Sequence edits to a minibinder against DNA endonuclease I

The target was DNA endonuclease I, used with this sequence: MSEQWTKISGYDNYVVSSSGKVAQIKDNTKQLLKPYAKDNGYLNVDLYKDGQRLGKRVHILVAEAFVKGKKEGYTVDHKDRNRHNNKVSNLEWKSVSDQNKNRKSWAKGGE

The starting design was a 72-residue minibinder: QEEEEIDLAFLLGDFVAVLNAKNAAERIRALERIAQIYAKAEAEEKDPEKRRRYRRHRRRTVRRIRRLRRAQ

Every structure and binding outcome below came from prediction, and nothing was measured experimentally.

The first mutant carried L8->W/L12->V/N20->S in helix 1 of the starting design, which served as the template. Binder L8 had rested on target I25, L12 on target K7, D12 and I25, and N20 on target Q4 and W5, with a hydrogen bond to the W5 backbone. The mutant ranked far worse. No reliable complex was predicted, so the loss could not be traced to any one edit.

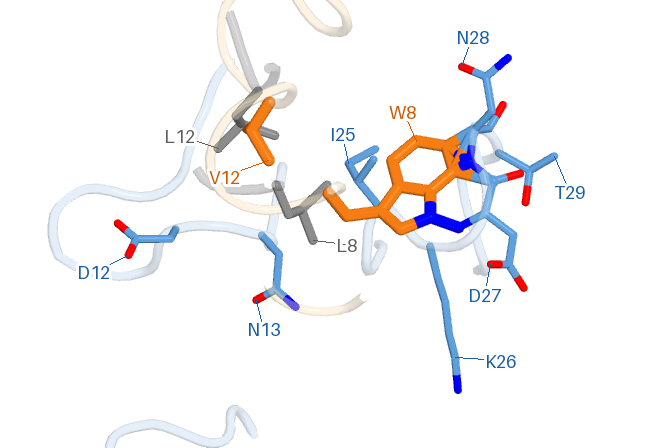
L12->V and L8->W near target D12, N13 and I25, with old side chains in gray, new ones in orange and target residues in blue. The close-ups each come from a single predicted structure, whose polar contacts are dashed; the text follows the consensus of the predictions, so the two can differ.

A9->S/F15->Y/L19->V also altered helix 1, where A9 had grazed target D12, F15 had lain against target I25 and N28, and L19 against target W5 and K30. These edits were predicted to weaken binding greatly. The binder had no well-defined placement, possibly because of the shorter valine or the added tyrosine hydroxyl.

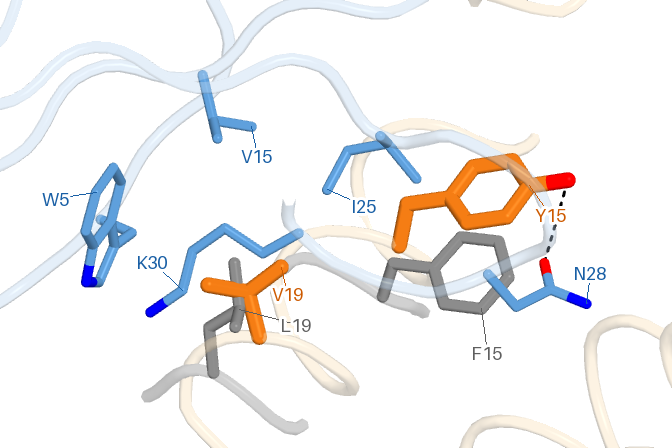
L19->V and F15->Y with target W5, I25, N28 and K30.

L8->D put an acidic residue in place of the leucine that touched target I25. The mutant ranked about level with the template, which was retained. The aspartate made no consistent contact with the target, suggesting that the leucine's contact had contributed little.

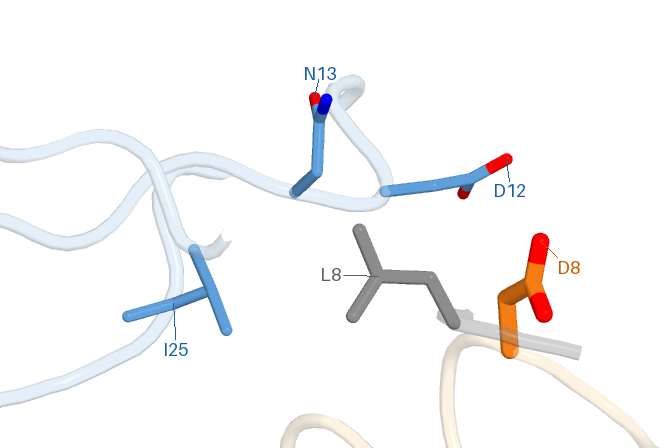
L8->D beside target D12, N13 and I25.

L8->I/L19->I/N20->A exchanged the leucines facing target I25, W5 and K30 for their isomer and removed the amide at the target W5 backbone. By the model, this mutant was far less likely to bind. Its bound position was uncertain. Isoleucine preserves hydrophobicity, so altered side-chain shape or loss of the hydrogen bond seemed the likelier cause.

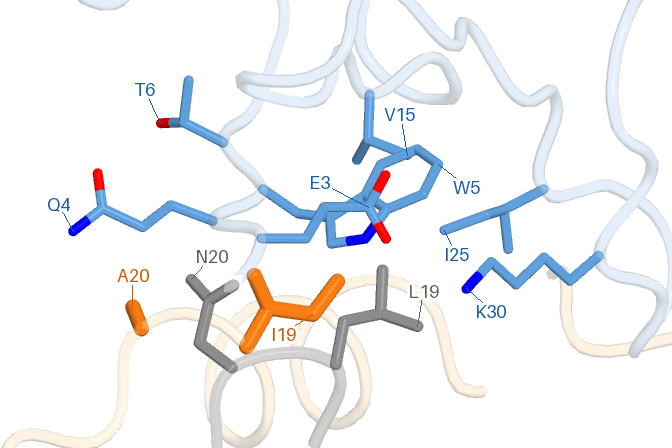
L19->I and N20->A with target Q4, W5 and K30.

L19->K changed only the leucine lying against target W5 and K30. It underperformed severely in silico, and no dependable pose emerged. Leucine can cover both an indole ring and the aliphatic stem of a lysine, whereas the new residue probably fitted that patch poorly and brought a like charge near target K30.

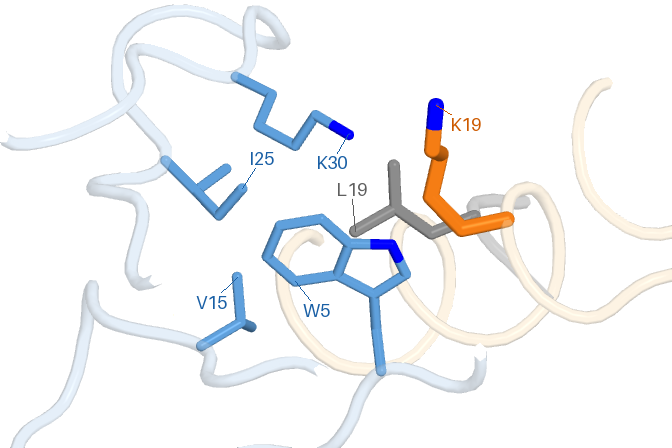
L19->K next to target W5 and K30.

L19->G removed the same side chain from target W5 and K30 altogether. Predicted binding weakened sharply. The binder again lacked a clear placement, this time without any added charge, which pointed to a need for the leucine's packing. Glycine may also have loosened the helix.

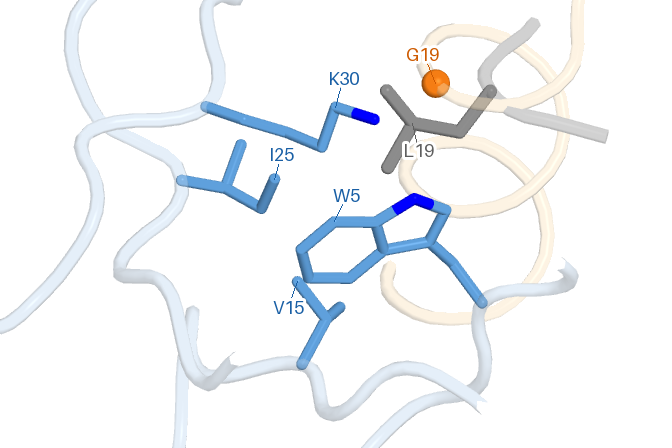
L19->G next to target W5 and K30.

F15->H/L19->F/N20->A replaced the binder's ring on target I25 and N28, its leucine on target W5 and K30, and its asparagine on target Q4 and W5. The mutant ranked far below the template and gave no trustworthy complex. A more polar ring at 15, extra bulk at 19 and a missing hydrogen bond at 20 could each have contributed.

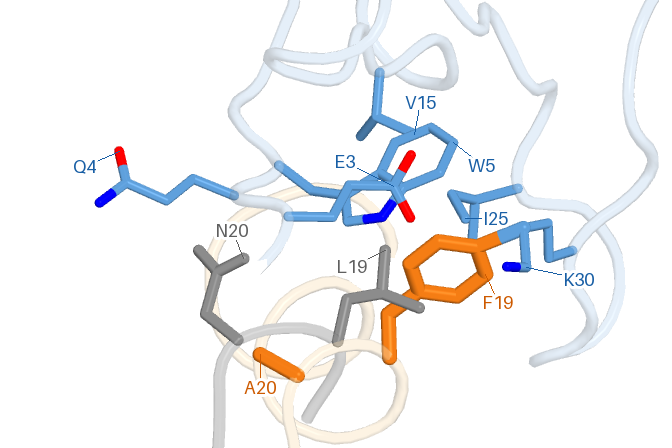
L19->F and N20->A with target Q4, W5 and K30.

N20->Y acted solely on the asparagine that touched target Q4 and bonded to the target W5 backbone. The model made binding much less likely and did not settle on a pose. A bulky phenol presumably could not reproduce the close approach of a small amide to the main chain.

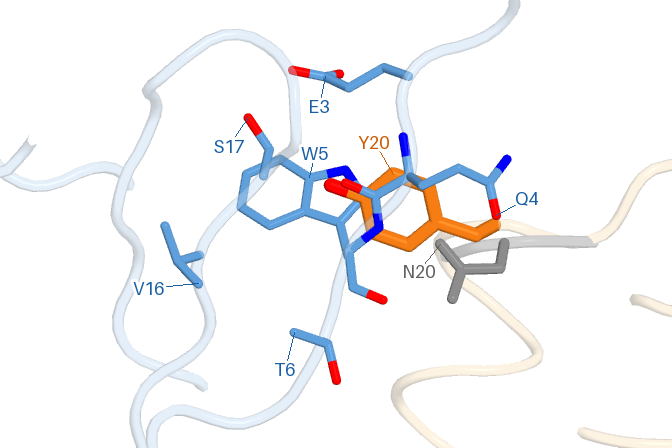
N20->Y overlaid on the template's pose, near target Q4, W5 and T6.

A17->P/L19->G/N20->E combined an edit at an alanine with no regular target contact and edits at the two residues that met target W5. The mutant underperformed by a wide margin in silico, leaving no interpretable interface. L19->G had already been highly unfavorable alone, and proline may additionally have distorted helix 1.

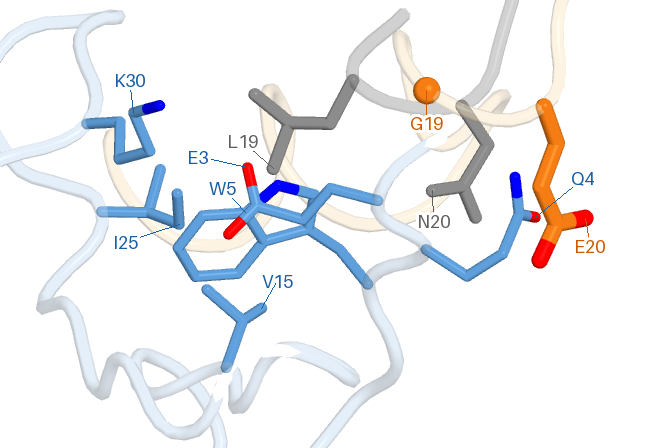
N20->E and L19->G overlaid on the template's pose, near target Q4, W5 and K30.

F10->K replaced a helix 1 phenylalanine that had no sustained contact with the target. The edit was predicted to strengthen binding, and this mutant became the template. Binder K10 did not engage the target either, although binder F15 gained a contact with target T29. The contacts offered no direct explanation, but lysine may have suited a position outside the interface better than a hydrophobic ring did.

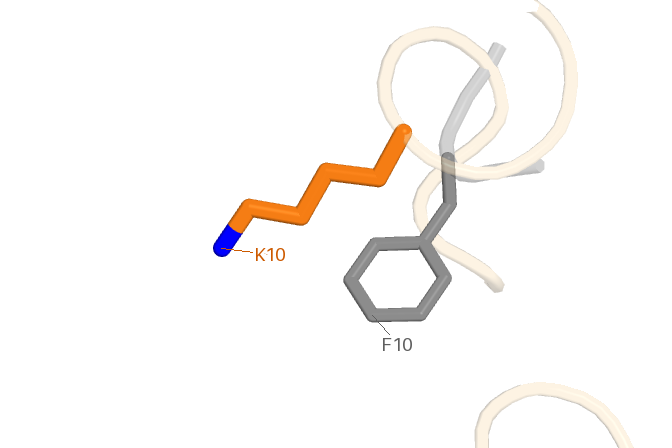
F10->K, with no target residue close enough to be drawn.

On the template now carrying K10, N20->D converted the amide at the target W5 backbone into a carboxylate. The mutant ranked far worse and could not be placed reliably. Aspartate is nearly the size of asparagine, but its charged side chain cannot donate a hydrogen bond. Together with N20->Y, this suggested that the site required both a compact shape and amide chemistry.

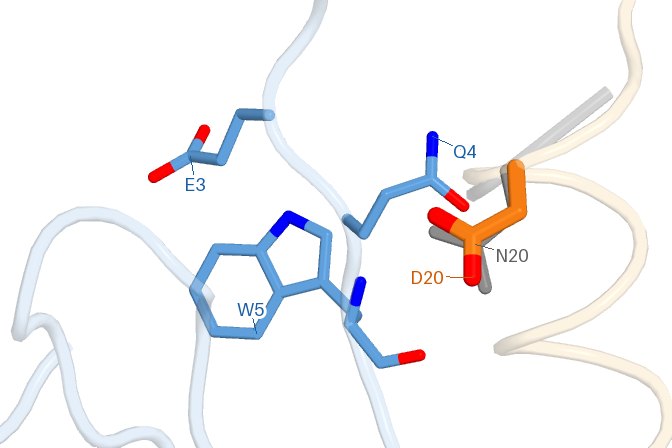
N20->D overlaid on the template's pose, near target E3, Q4 and W5.

A9->N/G13->Q/I34->R changed peripheral residues: binder A9 and G13 had brushed target K7, and I34 in helix 2 had brushed target N28. By the model, the mutant was less likely to bind. Binder N9 formed a hydrogen bond to target K7, Q13 had no lasting contact, and R34 stayed at the fringe of target N28. The new bond evidently did not offset other costs, which the contacts left unexplained.

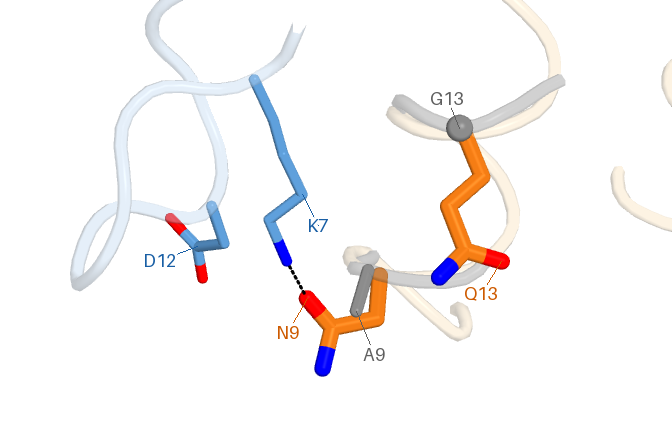
A9->N and G13->Q with target K7 and D12.

L8->S/L12->K/F15->T made the contact face of helix 1 more polar. In the template, L8 had grazed target D12, L12 had covered target K7, D12 and I25, and F15 had covered target I25, N28 and T29. The mutant underperformed in silico. Binder K12 kept target D12 and hydrogen-bonded to target N13 but lost the K7 and I25 contacts, while binder T15 no longer reached target T29. Reduced hydrophobic coverage probably outweighed both the new bond and closer contact between binder I34 and target N28.

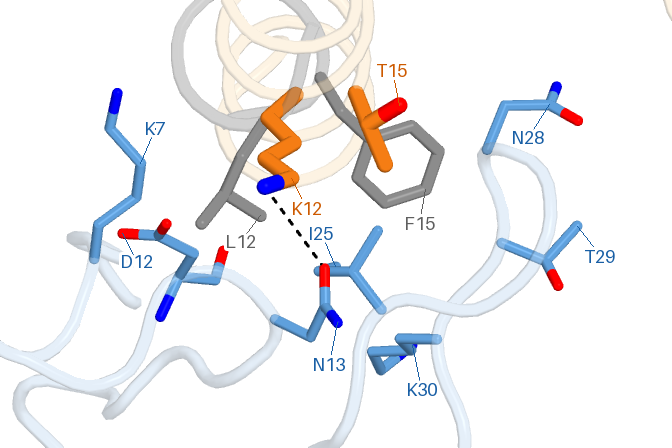
L12->K and F15->T with target K7, D12, N13, I25, N28 and T29.

L19->V, made alone this time, shortened the side chain on target W5 and K30. A large loss of binding was predicted, with no credible pose. Valine is hydrophobic but branches close to the backbone, so the position appeared to need the reach and shape of leucine as well as its nonpolar character.

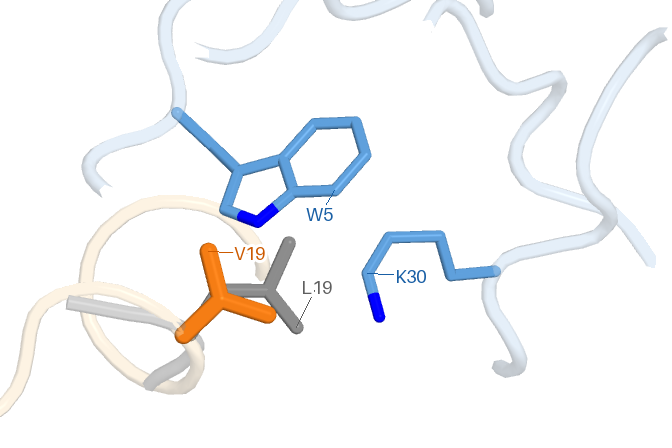
L19->V beside target W5 and K30.

E5->D/L8->D/F15->W edited a binder loop residue with no persistent target contact, the leucine grazing target D12, and the ring on target I25, N28 and T29. This mutant ranked far better and became the template. Binder W15 kept the phenylalanine's contacts and added a hydrogen bond to target N28, while D5 remained unengaged and D8 only skimmed target D12. Elsewhere, binder L12 reached target N13, and H57 in helix 3 gained packing and a backbone hydrogen bond with target N28, although binder Y38 lost its hydrogen bond to that residue. The indole, with its broader surface and NH donor, was the most plausible source of the gain, since L8->D had been neutral earlier, but F15->W was never tested alone.

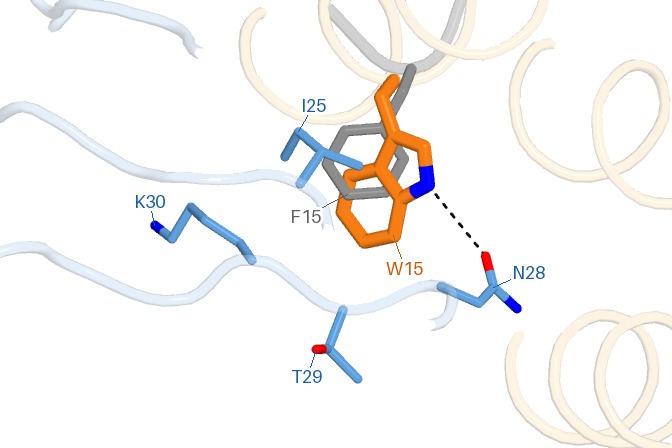
F15->W with target I25, N28, T29 and K30.

Y38->L, made on this new template, replaced a helix 2 tyrosine that still leaned on target N28. It was predicted to weaken binding. The leucine scarcely reached target N28, and binder H57 and R64 both lost their hydrogen bonds to that residue. Binder I6 and D8 gained contacts with target D27 and I25, respectively, while binder D5 came near the like charge of target D27. The tyrosine ring had probably helped hold target N28 among its partners.

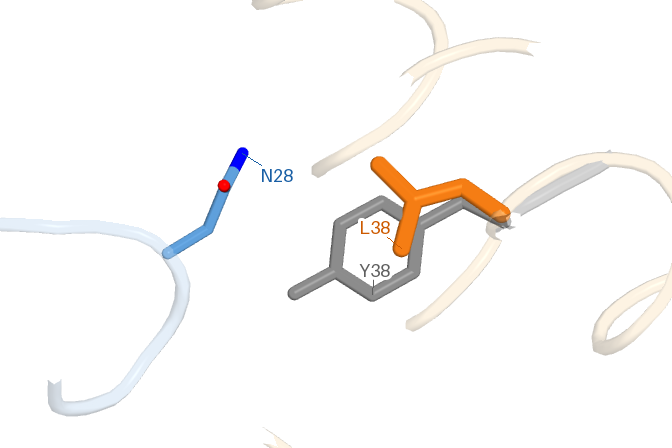
Y38->L beside target N28.

The best design overall carried E5->D/L8->D/F10->K/F15->W, ranked far better than the starting design and had a confidently predicted interface. Its sequence was: QEEEDIDDAKLLGDWVAVLNAKNAAERIRALERIAQIYAKAEAEEKDPEKRRRYRRHRRRTVRRIRRLRRAQ

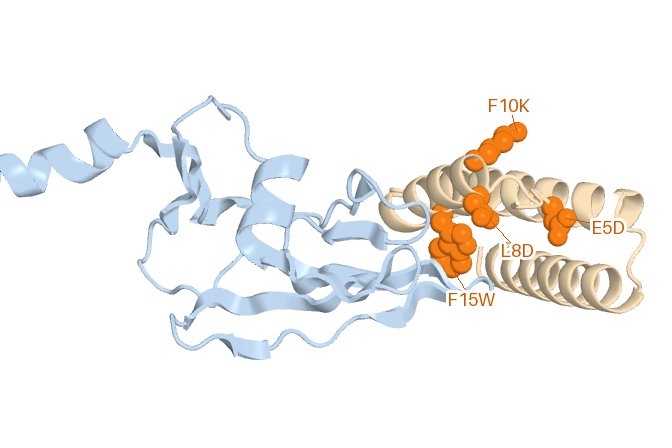
The final complex, with the target in pale blue, the binder in pale orange and the side chains that differ from the start as orange spheres.

Against this target, the predictions favored an interface carried by binder positions 12, 15, 19 and 20 of helix 1. They called for leucine at 19 against target W5 and K30, and asparagine at 20 for the target W5 backbone; every mutant that altered either ranked far worse, even when the edit was conservative. On the evidence of combined edits, they also favored a hydrophobic leucine at 12 across target K7, D12, N13 and I25, and a large aromatic donor, tryptophan, at 15 over target I25, N28 and T29. Tyrosine was preferred to leucine at 38, beside target N28, while binder H57, R60, T61 and R64, which were never edited, supplied hydrogen bonds to the target's D27–N28 loop. Charged residues were accommodated at the peripheral binder positions 5, 8 and 10. The predictions argued against substituting positions 19 or 20, removing the ring at 38, or trading the hydrophobic surface of helix 1 for polar side chains, even where a new hydrogen bond resulted.